# Swaps in a minibinder against UDP-N-acetylmuramoylalanine--D-glutamate ligase

Target ligase sequence, possibly a single domain: MRPIIEFCVSNLGHGTEALKNKLEQNPGYDVIEYTCLGNCNQCRFEPFAMVNGEVVAADSPEELEAAIDSKIKELEAWDNLEID

Starting binder, 63 residues: RRRRIKRMARRAKRLIDETFDRIMRILDKYEGEEVARIKRRARILKSQIRKAVMEAFLALLLQ

The target site spans strands bearing I4, E6, D30, I32 and E54, a loop at N52, a helix carrying E74, W78 and D79, and a tail from L81 to D84. It is largely acidic, with exposed hydrophobic patches. The binder's first helix meets the tail, while its second runs across the strands, loop and helix.

All structures here are computed, and each swap's effect is inferred from a predicted interface rather than measured. Swaps are always in the binder, and each mutant is compared with the parent, the best design so far.

## K6H+R40M+R43N

Q: Is binding lost with K6H+R40M+R43N?

A: Yes, predicted binding declines. In the parent, K6 holds the target's tail, R40 lies against target I4 and I32, and R43 forms a salt bridge with target D30. The mutant cannot be placed reliably. Removing three positive charges may weaken attraction to this acidic site, though no single swap can be blamed.

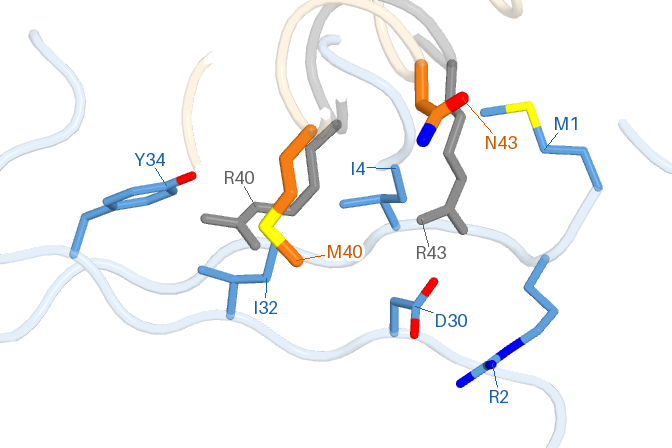
R43N and R40M near target I4, D30 and I32, with old side chains gray, new ones orange and target residues blue. Dashes in these pictures mark polar contacts in a single prediction; the text goes by what most predictions agree on, which may be fewer bonds.

## R50L+E55K

Q: Does R50L+E55K reduce the binder's affinity for the target?

A: No, predicted affinity increases, and this mutant becomes the parent. On the second helix, L50 gives up arginine's hydrogen bond to the backbone of target D79 but still rests against that residue. K55 touches target W78, as glutamate did. Elsewhere, binder R10, S47 and M54 gain packing, while K13 loses its bond to the target's L81 backbone. A closer fit may explain the gain.

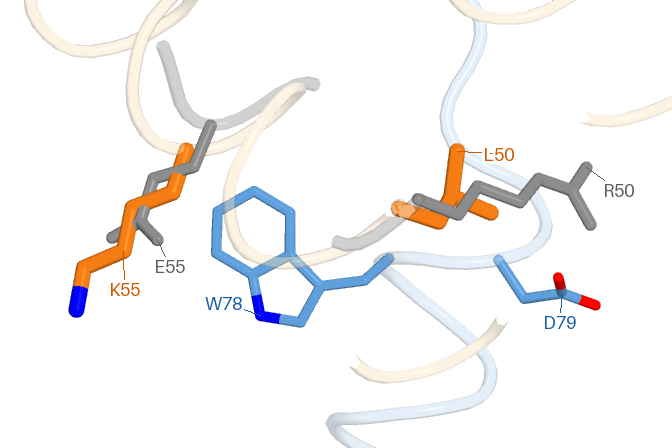
R50L and E55K beside target W78 and D79.

## K13M

Q: If K13M were the only difference from the parent, would binding remain the same?

A: No, it is predicted to fall sharply. K13, on the first helix, donates a hydrogen bond to the backbone of target D79 and leans on target L81. The mutant's placement is uncertain. Methionine offers similar length without the charged amine, suggesting that lysine's tip is what matters.

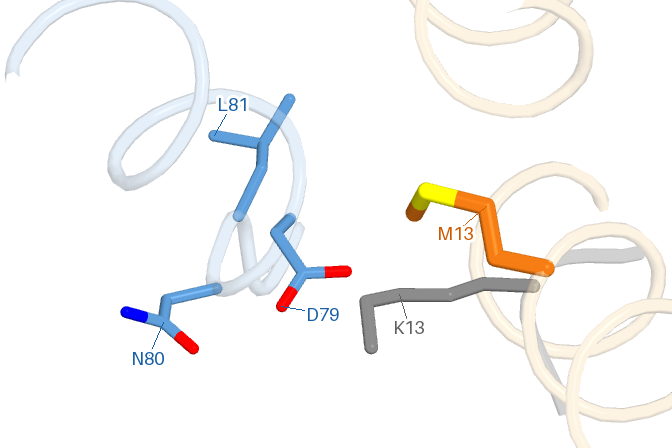
K13M laid onto the parent's pose, near target D79, N80 and L81.

## K6L+S47Y

Q: True or false: K6L+S47Y would cost the binder some of its binding.

A: True, much of the predicted binding is lost. L6 lets go of the tail, where lysine bonded to the target's D84 backbone. Midway along the second helix, Y47 reaches target M1, N52 and L75 but lacks serine's hydrogen bond to N52. Binder L50, M54 and L61 also lose contacts, perhaps because the bulky ring shifts the helix.

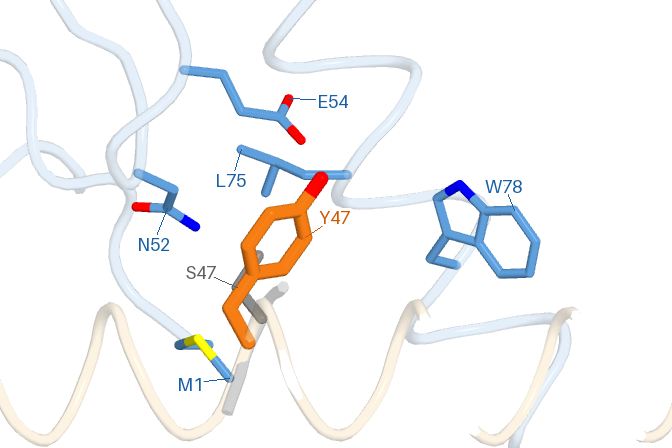
S47Y among target M1, N52 and L75.

## R43M+S47V

Q: Is binding lost with R43M+S47V?

A: Yes, modelled binding declines steeply. The parent's R43 pairs with target D30 and bonds to the target's R2 backbone, while its S47 bonds to target N52. No dependable arrangement emerges for the mutant. Neither nonpolar replacement can supply those side-chain bonds, a likely cause.

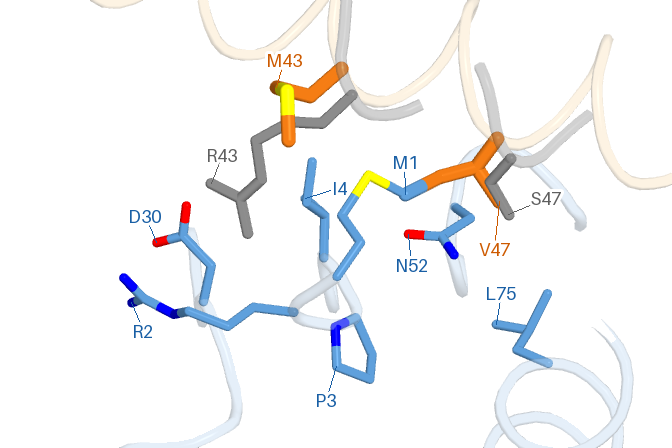
R43M and S47V near target R2, D30 and N52.

## S47N

Q: Does S47N reduce the binder's affinity?

A: Yes, computed affinity drops greatly. Serine both touches and hydrogen-bonds to target N52, whereas the mutant has no clear docking position. Asparagine is also polar, so polarity alone seems insufficient: the spot probably needs serine's small size or hydroxyl geometry.

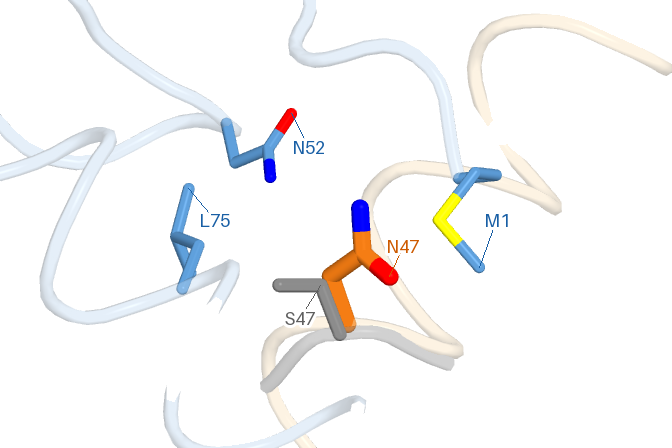
S47N near target M1, N52 and L75.

## S47N+K51R

Q: If S47N+K51R were the only change to the parent, would binding remain the same?

A: No, a large decrease is predicted. The parent's K51, on the second helix, bridges target E54 and E74 and lies along target W78. Arginine keeps the charge, yet the complex remains uncertain. Since S47N is very damaging alone, this says little about K51R except that it offers no rescue.

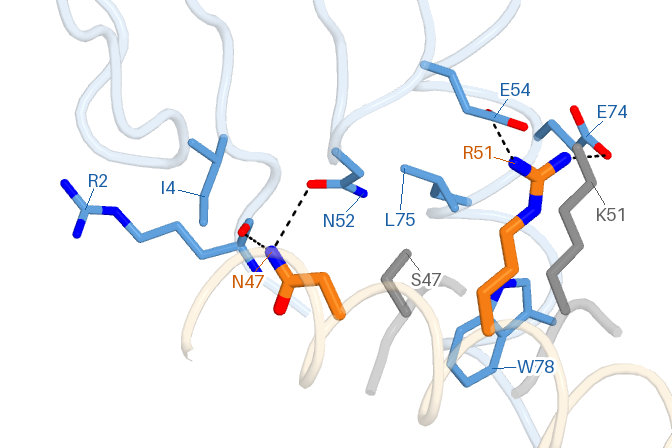
K51R and S47N with target N52, E54, E74 and W78.

## K6I+R41Y+L58I

Q: True or false: K6I+R41Y+L58I would cost the binder some binding.

A: True, and the predicted loss is large. In the parent, K6 bonds to the target's D84 backbone, R41 pairs with target E6, and L58 touches target W78 and L81. The mutant's contacts cannot be trusted. Lost charges at both ends of the site could be responsible, as could the altered branching at binder position 58.

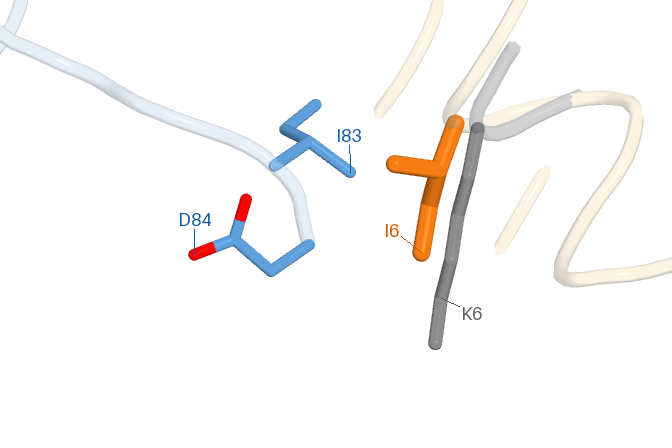
K6I laid onto the parent's pose, beside target I83 and D84.

## D17R

Q: Is binding lost with D17R?

A: No, predicted binding is gained, and the swap is carried forward. Aspartate on the first helix sits close to the similarly negative target D79. Arginine instead forms a salt bridge with D79 and a hydrogen bond to its backbone, apparently turning repulsion into attraction. Binder K13 also gains bonds to target E82 and the L81 backbone, although binder R10 loses packing against target I83.

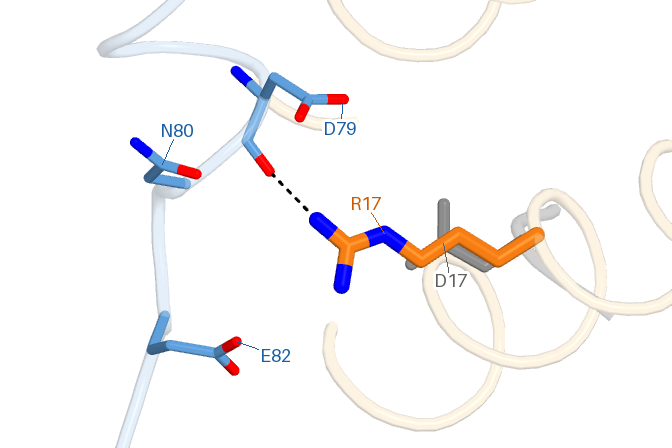
D17R near target D79, N80 and E82.

## R43D

Q: Does R43D reduce the binder's affinity?

A: Yes, affinity is expected to decrease. Aspartate only grazes target I4, losing arginine's salt bridge to target D30 and its bond to the target's R2 backbone. Those interactions seem to outweigh any repulsion between the two nearby arginines.

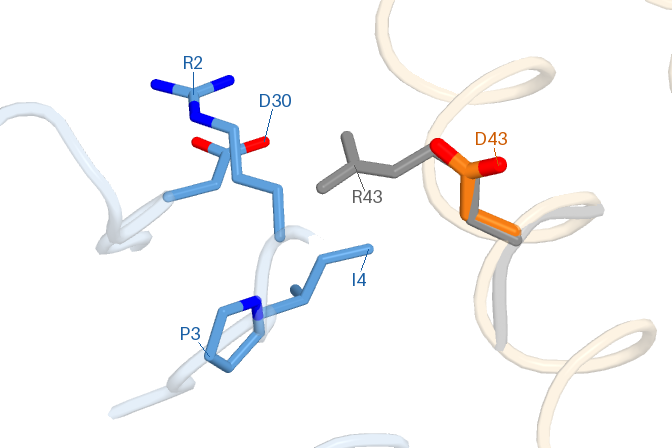
R43D near target R2, I4 and D30.

## R43K+K51L

Q: With R43K+K51L as the only difference from the parent, would binding remain the same?

A: No, predicted binding would fall a long way. The mutant finds no convincing position. Leucine cannot reproduce the salt bridges from K51 to target E54 and E74, and K43, though positive, may miss arginine's bonding geometry at target R2 and D30. Either swap could be responsible.

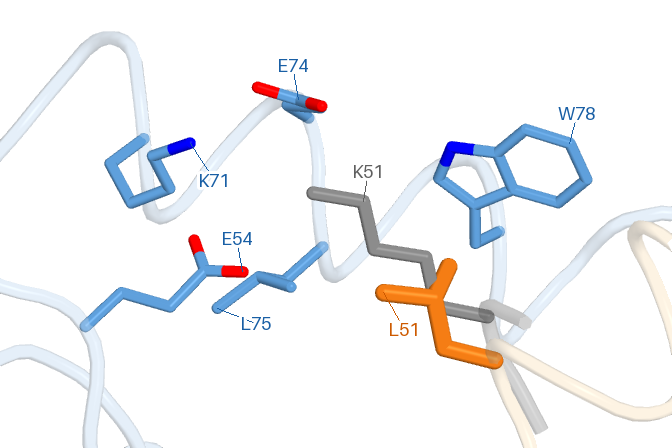
K51L among target E54, K71, E74 and W78.

## L50I+K55E+L58V

Q: True or false: L50I+K55E+L58V would cost the binder some binding.

A: False; predicted binding is about the same, and the parent stays. I50 and V58 make lighter contact than the leucines did with target D79 and W78, respectively. E55 still rests on target W78 despite the reversed charge. These second-helix positions appear tolerant, although opposing effects could cancel.

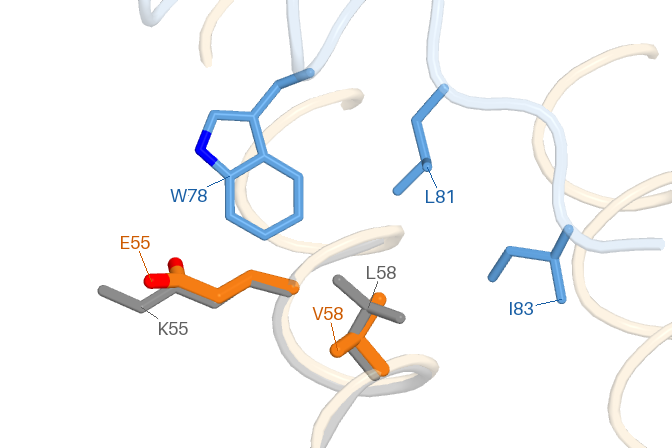
L58V and K55E near target W78, L81 and I83.

## R43H+M54V+K55E

Q: Is binding lost with R43H+M54V+K55E?

A: Yes, computed binding declines severely, and the new contacts are unresolved. Histidine, shorter and mostly neutral, is unlikely to replace arginine's link to target D30. Valine may lack the reach of M54 across target W78, L81 and I83. K55E is tolerated in the previous mutant, making it a weaker suspect.

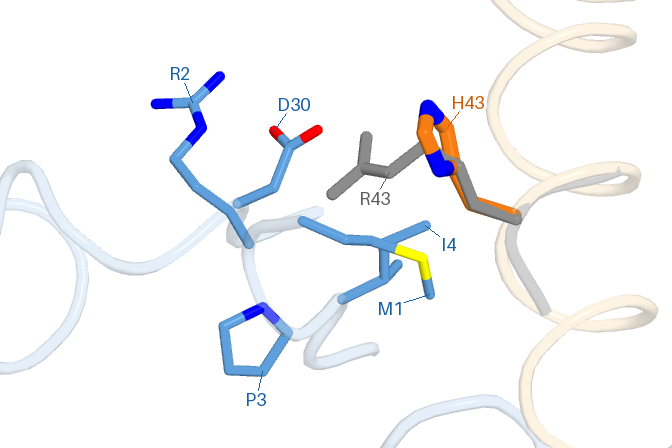
R43H near target R2, I4 and D30.

## A12S+L58V

Q: Does A12S+L58V reduce the binder's affinity?

A: No, modelled affinity rises, and both swaps enter the parent. Position 12, on the first helix, has no consistent target contact before or after. V58 trades leucine's packing against target W78 for glancing contact with W78, L81 and I83, while binder R10 settles back against target I83. These contacts do not clearly explain the gain.

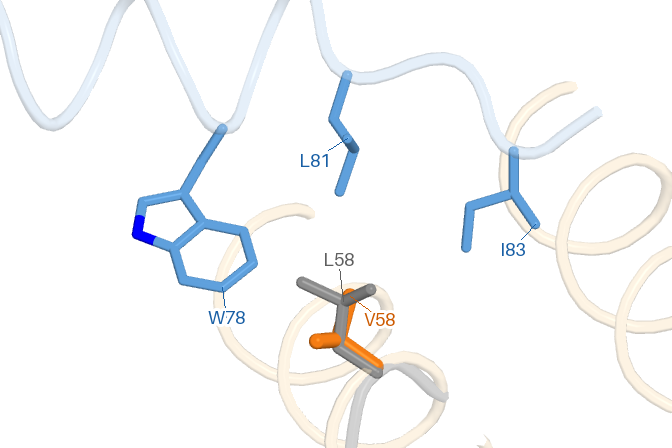
L58V beside target W78, L81 and I83.

## R1S+A42V+I49T

Q: If R1S+A42V+I49T were the only change, would binding remain the same?

A: No, it is predicted to increase, making this the new parent. Position 1 lies at the binder's tip, and 42 and 49 in its second helix. None holds a lasting contact with the target in either design, so the interface contacts leave this result unexplained.

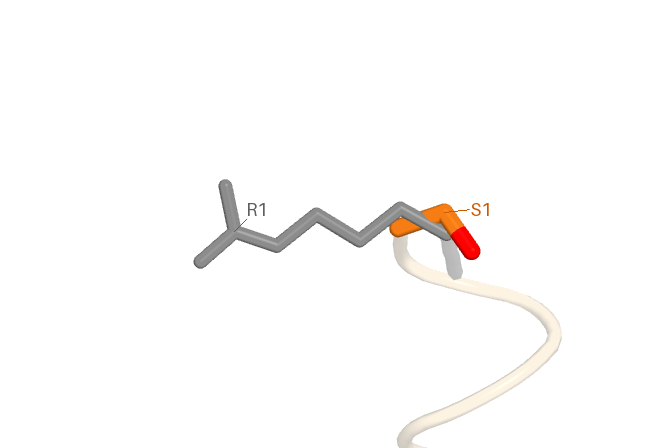
R1S, with no target residue close enough to draw.

## K6N+R40H+K51V

Q: True or false: K6N+R40H+K51V would cost the binder some binding.

A: True, a heavy loss is predicted. V51 still touches target W78 but forfeits the salt bridges to target E54 and E74. H40 keeps target I32 and loses I4, while N6 bonds to the target backbone at I83 instead of D84. Binder R10 and L50 lose contacts too. The missing salt bridges plausibly contribute, but their effect is not isolated.

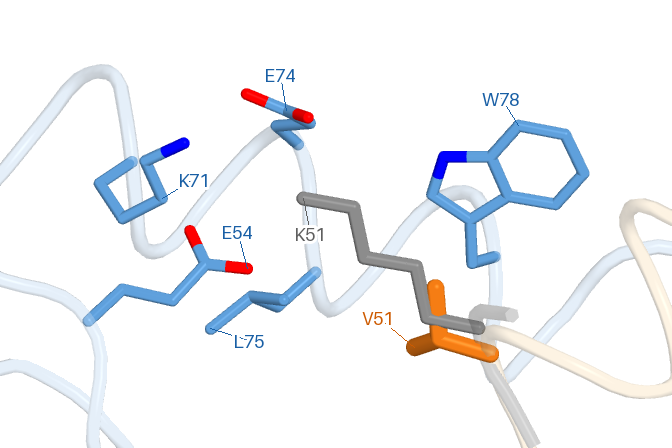
K51V among target E54, E74 and W78.

## A9V+R41P

Q: Is binding lost with A9V+R41P?

A: Yes, predicted binding declines sharply. P41 loses the salt bridge to target E6, and proline may distort the second helix. V9 touches target I83 as alanine did, but its bulk may displace the tail: binder K6 and R10 lose their hydrogen bonds there, although binder R2 gains one.

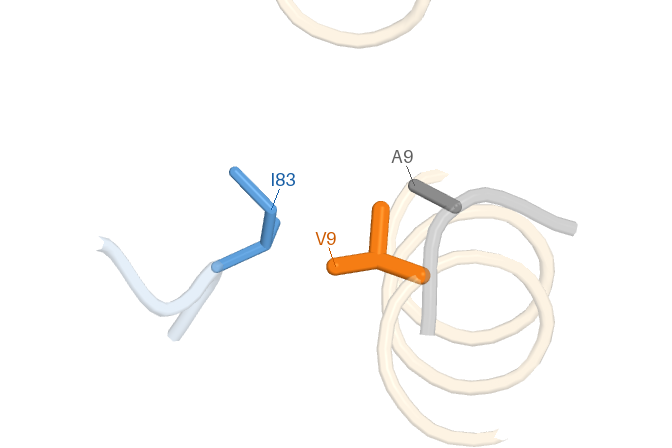
A9V beside target I83.

## The overall best design

The best design carries R1S+A12S+D17R+A42V+I49T+R50L+E55K+L58V. It is predicted to bind far better than the start, with a confidently modelled interface.

Final binder: SRRRIKRMARRSKRLIRETFDRIMRILDKYEGEEVARIKRRVRILKSQTLKAVMKAFVALLLQ

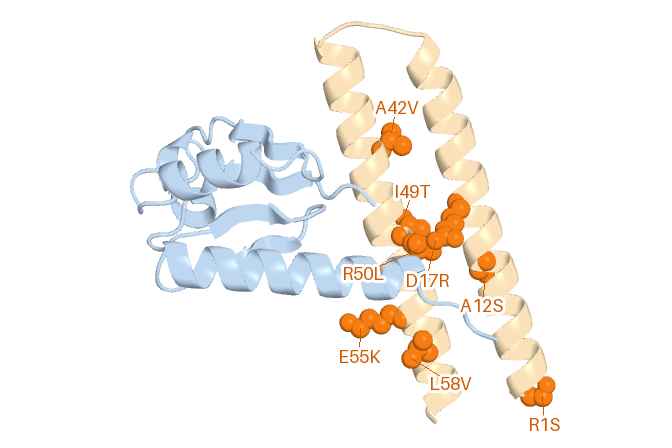
The whole final complex, with the target pale blue, the binder pale orange and side chains that differ from the start as orange spheres.

## What this target wants

The predictions favor positive, hydrogen-bonding side chains facing the target's acids and exposed backbone. On the binder's first helix, single swaps support K13 and R17 near target D79 and E82, while K6 and R10 hold the tail's backbone. On the second, single swaps support R43 at target D30 and the small hydroxyl of S47 at target N52.

Evidence from combined swaps is less direct, but favors keeping binder R41 and K51 for their salt bridges, and long side chains at binder 40 and 54 to cover hydrophobic patches. Binder positions 50, 55 and 58 appear more adaptable, and positions outside the interface can also matter.

The predictions argue against acidic residues at binder 17 or 43, enlarging S47, stripping charge from K13 or the other salt-bridging residues, and probably proline within the second helix.